# A nanobody interface with a Rhabditida Rho-GAP domain

The starting design is a 116-residue nanobody positioned against a Rho-GAP domain-containing protein from Rhabditida. None of these binders has been made or assayed; all structures and binding effects are computed.

Target: MHASVLLKTFLRSLGEPVTTNALYPDLVALADVPKPGKTEAIKLIVQKLPRENYQLLKTVIKFLTKVADHSKINLMSANNLSVVFGPNLTWPTDQQVPVSQLNNLNHFCYKLIVDFEKIFEQ

Starting design: EVQLVESGGGLVQAGGSLRLSCAASGSISRFLTMGWYRQAPGKQRVVVASITTIFPPRYSNSVKGRFTISRDNAKNTVYLQMNSLKPEDTAVYYCWLMQGVDDFYWGQGTQVTVSS

Folding the sequences together gives this model.
């Protein structure tokens, strides 16, 4: 799949992750949210983004949902996409990522893809 | 199942260089992230560098400009070129691979010791 050329160019132009360095503590705190409320917590977190970051994130994740819908052909499931795109969408540029947070951040990206309609509804 | 084998650690003087290698074998996905983390004595495990199938490498601020991660896709091998080493870089370095949520692996580690 080579539709990533536009995404790669665009994401490389950012000086921080799409979810911003400022939002990172909120992403870390998701580990403490019980599963029944996690999708709503994620919705509230992404709504804190500056308008441009929110629209960019929504556009990127929408594209990823379309890629995942064809996963039996392209072998790129939501699960795979989250570990490939997760670091480039969420990891802060101003601090080290503890190994203990890798799975939490990947789960955040995974939920954005699989719960897209709930998270980005308006 | 995935196996990771690291190599290249050792003792080096401050200002010197080392190159770490990590070969992955087994059931390897086309789309994955590989990287290195390190653990210094008494410290938590922190990501040093990562590389994905489709994005430029990422580095922690402490190693930017000094370390370079690269990948040989044909061999499923990732390298960490470490230049301008400092005593603060002394740690056990571990290779890691993620190919899905909850589907990730670590190597046994290789010691890097930087003397002043």
């Amino acid at each position: 799949m080579h539709a990533s050329v536009l995404l790669k160019t665009f994401l490389r132009s950012l000086g921080e992750p799409v979810t911003t360095n400022a939002l990172y503590p909120d992403l870390v705190a998701l580990a403490d949210v019980p599963k029944p409320g996690k999708t709503e917590a994620i919705k509230l977190i992404v709504q804190k983004l500056p308008r441009e970051n929110y629209q960019l994130l929504k556009t990127v994740i929408k594209f990823l949902t379309k890629v995942a819908d064809h996963s039996k052909i392209n072998l790129m499931s939501a699960n795979n996409l989250s570990v490939v795109f997760g670091p480039n969408l969420t990891w802060p540029t101003d601090q080290q990522v503890p190994v203990s947070q890798l799975n939490n951040l990947n789960h955040f990206c995974y939920k954005l893809i699989v719960d897209f309609e709930k998270i980005f509804e308006q | 199942e995935v196996q990771l084998v690291e190599s290249g650690g050792g003792l080096v003087q401050a200002g010197g260089s080392l190159r770490l290698s990590c070969a992955a074998s087994g059931s390897i996905s086309r789309f994955l992230t590989m990287g290195w983390y390190r653990q210094a004595p008494g410290k938590q495990r922190v990501v040093v560098a990562s590389i994905t199938t489709i994005f430029p490498p990422r580095y922690s601020n402490s190693v930017k400009g000094r370390f370079t991660i690269s990948r040989d896709n044909a061999k499923n091998t990732v390298y960490l070129q470490m230049n301008s080493l400092k005593p603060e870089d002394t740690a056990v370095y571990y290779c890691w691979l993620m190919q899905g949520v909850d589907d990730f692996y670590w190597g046994q580690g290789t010691q890097v010791t930087v003397s002043s």

Numbering runs sequentially along each chain, without an antibody scheme. The binder's CDR1 lies by target Met76 and Val83, its CDR2 spans the helical surfaces around Lys8 and Val84, and its CDR3 reaches Asn79, Asn80, Asn103 and His107. The framework lies along the target loop from Trp91 to Val99. Each design mutates the parent sequence, meaning the best one so far.

## 1. M98A

Predicted binding after M98A remains comparable, and the parent sequence stays. In CDR3, alanine touches target Val83 as methionine does, suggesting that this contact needs no long side chain.

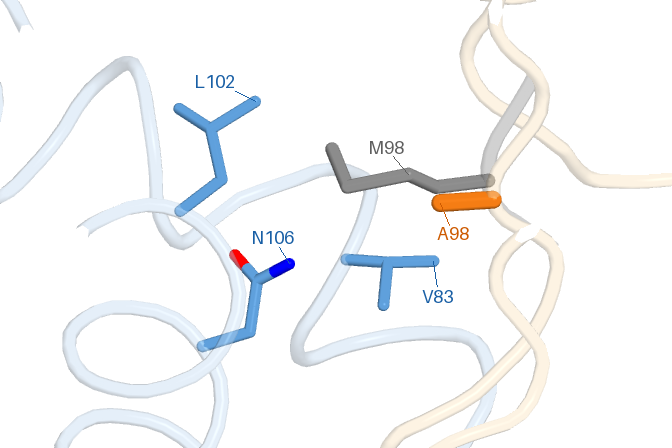
M98A near Val83, Leu102 and Asn106, with the old side chain gray, the new one orange and target residues blue. Dashes in these pictures mark polar contacts in a single prediction; the discussion ignores those that don't recur across predictions.

## 2. M34L

Relative to the parent sequence, M34L is predicted to bind about the same and is not retained. Neither hydrophobic residue at this CDR1 position keeps contact with the target, which may explain the tolerance.

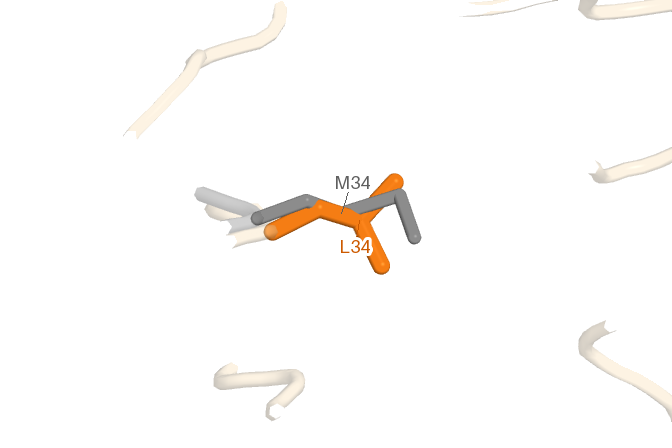
M34L, with no target residue close enough to draw.

## 3. T33N

The predicted result of T33N is improved binding, making it the parent sequence. In CDR1, asparagine preserves threonine's hydrogen bond to the backbone of target Val83 and also nestles against that residue. Binder Leu32 now meets target Met76, Asn80 and Val84, while binder Phe31 leaves Met76 and some framework contacts lapse. The longer polar side chain may seat the loop more snugly.

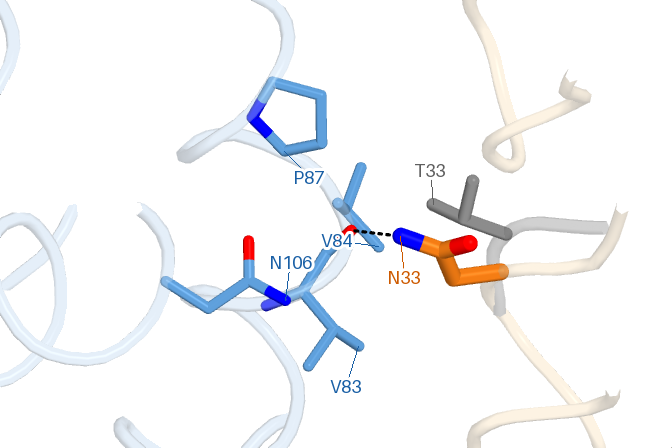
T33N with target Val83, Val84, Pro87 and Asn106.

## 4. I54L

For the I54L variant, computed affinity stays level, so isoleucine remains. This CDR2 isoleucine contacts target Lys8, Val84 and Phe85, with a backbone hydrogen bond to Lys8. Leucine keeps only Phe85, so the other contacts appear dispensable here.

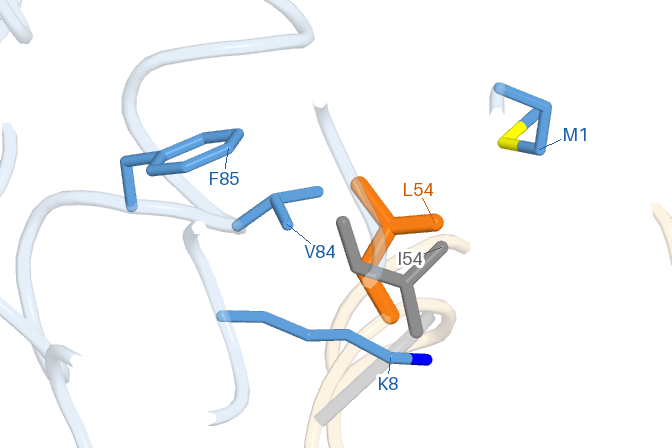
I54L with target Met1, Lys8, Val84 and Phe85.

## 5. Y59T

Once Y59T is introduced, the modelled interaction strengthens, and the mutation is carried forward. The CDR2 tyrosine only grazes target Gln95, and threonine makes no lasting contact. However, binder Val46 regains target Gln96, and binder Val47 and Ser50 regain Trp91, although binder Asn61 loses Gln95. Removing the ring may let the target loop settle against the nanobody.

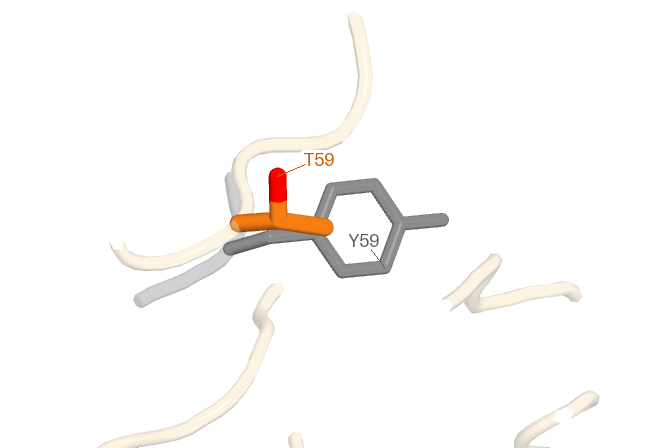
Y59T, with no target residue near enough to show.

## 6. Q99R

According to the model, Q99R probably leaves recognition intact, and it is not adopted. This CDR3 position bonds to target Asn80 through its backbone, which arginine offers just as glutamine does.

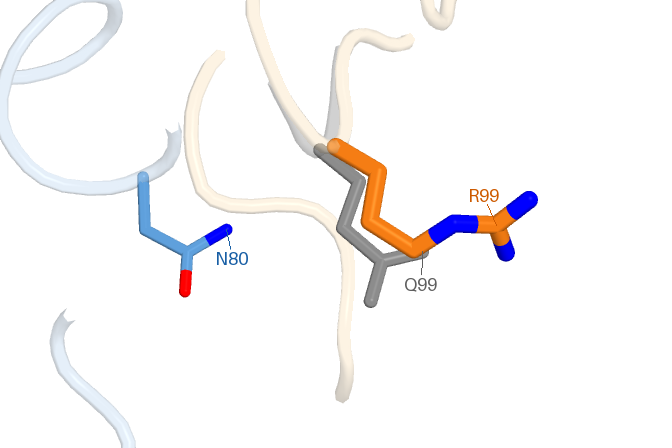
Q99R beside target Asn80.

## 7. M98A

Predicted binding improves after M98A in the T33N/Y59T background, and the mutation joins the parent sequence. Here methionine rests against target Leu102, whereas alanine has no persistent partner. The contacts do not explain the gain. The same mutation is neutral in the starting design, so its value seems to depend on context.

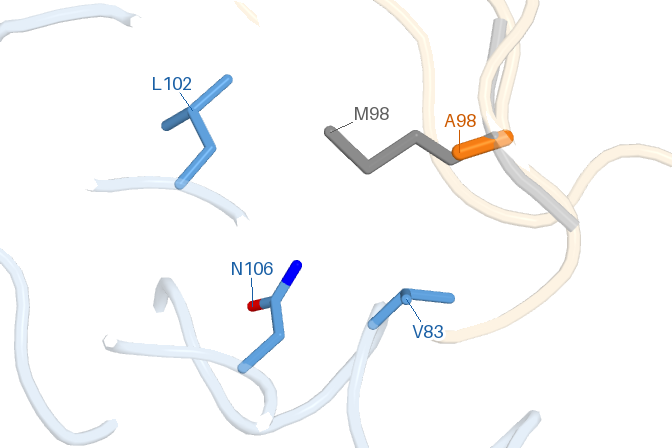
M98A with target Val83, Leu102 and Asn106.

## 8. P57Q

P57Q is expected to bind about as well as the parent sequence, which is kept. Both CDR2 residues form a backbone hydrogen bond to target Arg12, so the proline ring appears unnecessary. Binder Thr52 loses its bond to target Asn88 without evident cost.

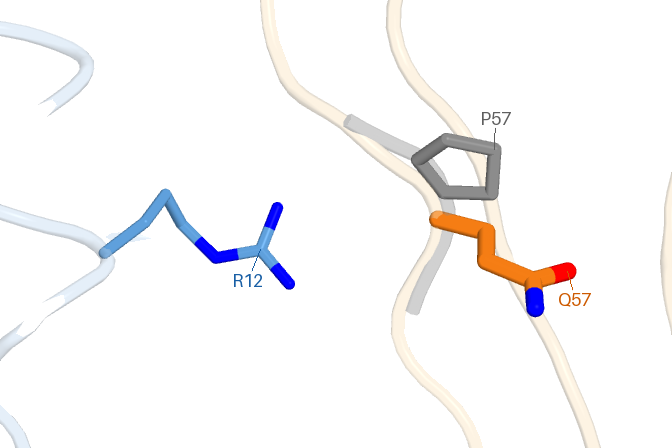
P57Q beside target Arg12.

## 9. Q99R

With Q99R in the T33N/Y59T/M98A background, predicted binding is unaffected, and glutamine stays. The backbone bond to target Asn80 persists, and a new contact between binder Phe104 and target Asn103 brings no clear benefit.

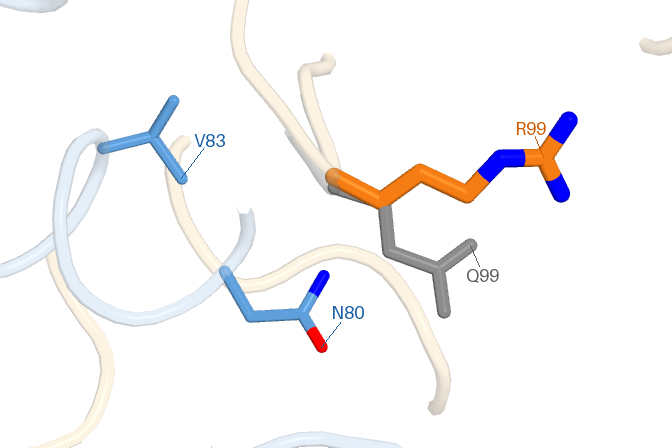
Q99R with target Asn80 and Val83.

## 10. T52N

For the T52N variant, predicted affinity falls sharply, and the mutation is dropped. In CDR2, threonine fits against target Val84 and Pro87 while hydrogen bonding to Asn88. Asparagine keeps Val84 and bonds to its backbone, but loses the other partners. Polarity alone seems insufficient without threonine's compact, branched shape.

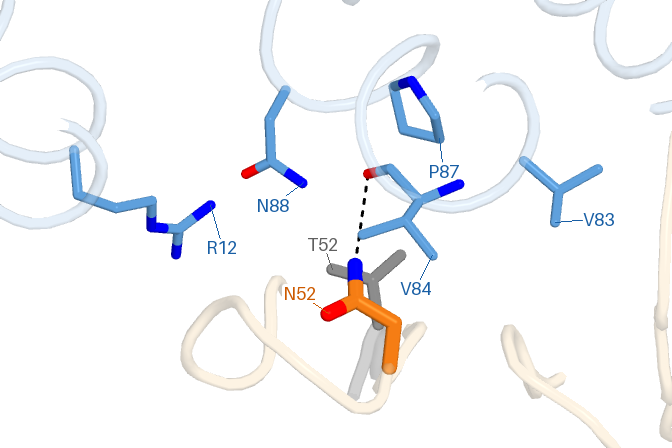
T52N with target Arg12, Val83, Val84, Pro87 and Asn88.

## 11. N33L

Once N33L is introduced, the modelled interaction weakens greatly, so asparagine stays. Leucine is similar in size but cannot donate a side-chain hydrogen bond to the backbone of target Val83, and it contacts Pro87 instead. Binder Leu32 loses target Met76, Asn80 and Val84 as binder Phe31 moves onto Leu75 and Met76. The missing bond plausibly anchors CDR1.

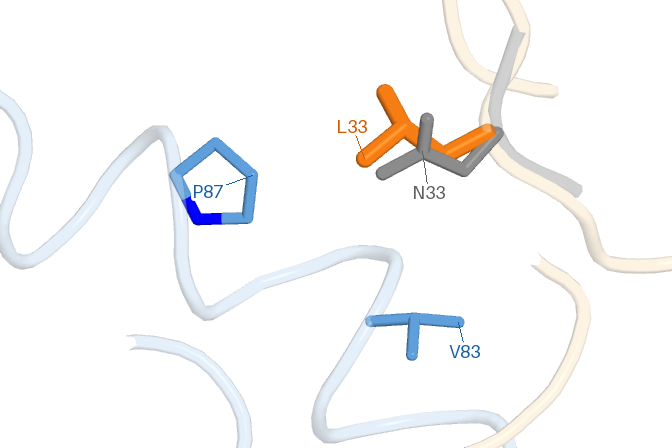
N33L with target Val83 and Pro87.

## 12. S50R

The model suggests that S50R severely impairs recognition, and it is discarded. The CDR2 serine sits against target Trp91. Arginine keeps that contact, reaches Pro87, and hydrogen bonds to Asn88 and the Pro87 backbone, yet binder Leu32 again loses its target partners. Accommodating the long, charged side chain may disturb the wider interface more than the new bonds repay.

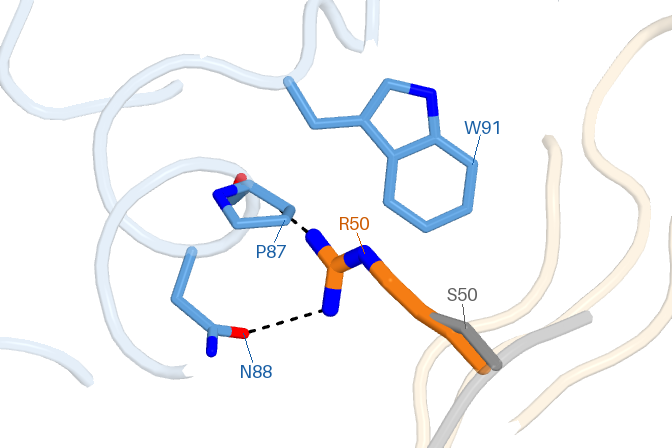
S50R with target Pro87, Asn88 and Trp91.

## 13. T52I

Predicted binding deteriorates markedly after T52I, and threonine is retained. Isoleucine preserves the contacts with target Val84 and Pro87 but has no hydroxyl for Asn88. Binder Val46 also loses target Gln96, and binder Val47 and Ser50 lose Trp91. Both replacements at position 52 forfeit the Asn88 bond, but P57Q does so without penalty, so their greater size probably matters too.

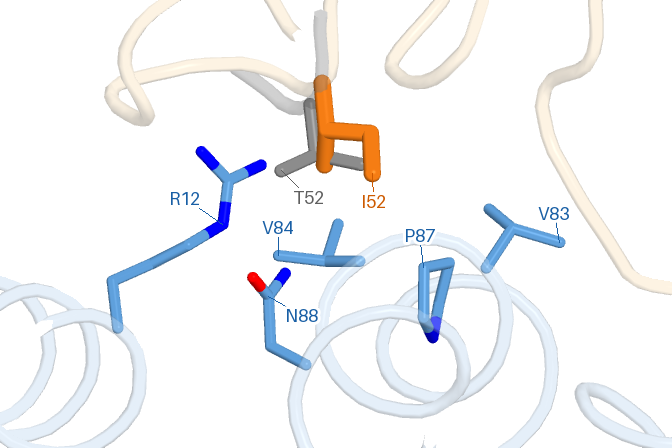
T52I with target Arg12, Val83, Val84, Pro87 and Asn88.

## 14. N33A

Relative to the parent sequence, N33A is predicted to bind far worse and is set aside. Alanine only brushes target Val83 and loses the hydrogen bond to its backbone. Binder Leu32 shifts from target Val84 to Val83, and binder Thr52 loses its bond to Asn88. Since small and large nonpolar residues both fare badly, position 33 appears to need a hydrogen-bond donor.

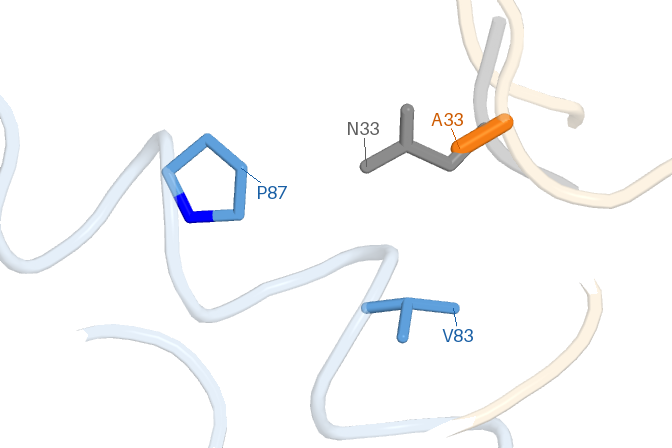
N33A with target Val83 and Pro87.

## 15. F55L

The computed outcome of F55L is poorer binding, so phenylalanine remains. Its ring extends from CDR2 across target Lys8, Leu11, Arg12, Val84, Phe85 and Asn88. Leucine no longer reaches Leu11 or Arg12, and binder Leu32 loses its contacts. The broad aromatic surface probably bridges these helices better.

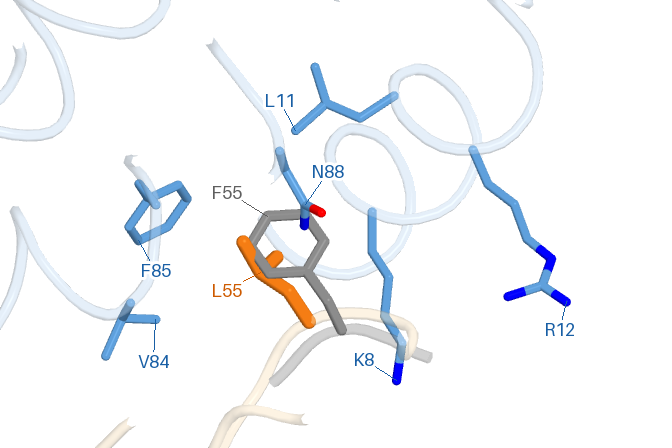
F55L with target Lys8, Leu11, Arg12, Val84, Phe85 and Asn88.

## 16. Q99S

For the Q99S variant, expected affinity stays level, and the parent sequence is unchanged. Serine maintains the backbone bond to target Asn80, as glutamine and arginine do, suggesting that the side chain contributes little.

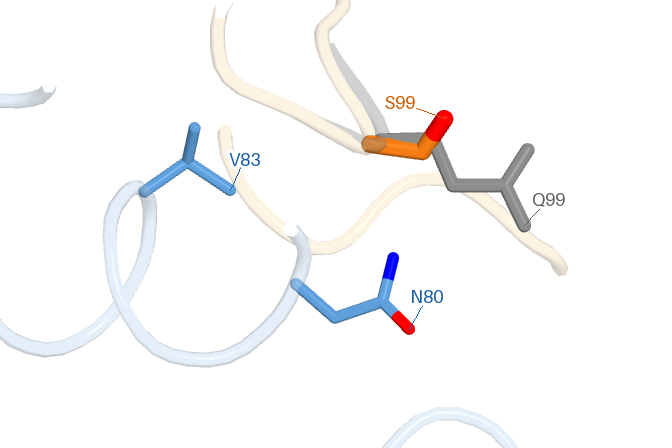
Q99S with target Asn80 and Val83.

## What the target favors

The best design carries T33N/Y59T/M98A. It is predicted to bind far better than the starting design, and its interface is modelled with confidence.

Final design: EVQLVESGGGLVQAGGSLRLSCAASGSISRFLNMGWYRQAPGKQRVVVASITTIFPPRTSNSVKGRFTISRDNAKNTVYLQMNSLKPEDTAVYYCWLAQGVDDFYWGQGTQVTVSS

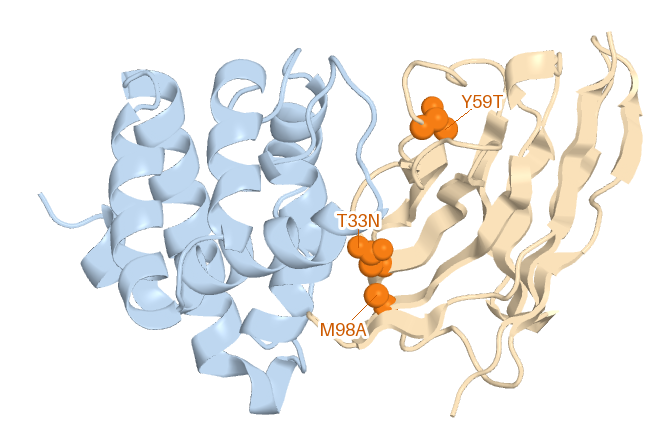
The final complex, with the target pale blue, the binder pale orange and the side chains changed from the start as orange spheres.

The predictions favor a binder that pairs well-placed hydrogen bonds with close hydrophobic contact along target Val83 to Asn88. Binder position 33 prefers asparagine, bonded to the Val83 backbone, with Leu32 alongside against Met76, Asn80 and Val84. Position 52 prefers threonine, which combines small size, a methyl group and a hydroxyl, and position 55 prefers an aromatic ring reaching Leu11 and Arg12.

Smaller residues are favored at binder position 59 and, in the T33N/Y59T background, at 98. Positions 34, 54, 57 and 99 tolerate the replacements tried. Backbone bonds from binder Arg45 and Val47 to target Val99 and Val97 persist from start to finish, as do the bonds from binder Asp102 to target Asn103 and His107, though no mutation probes them.

The predictions argue against nonpolar residues at binder position 33, larger ones at 52, loss of the ring at 55, and arginine in place of the small Ser50 beside target Trp91, even though it adds hydrogen bonds.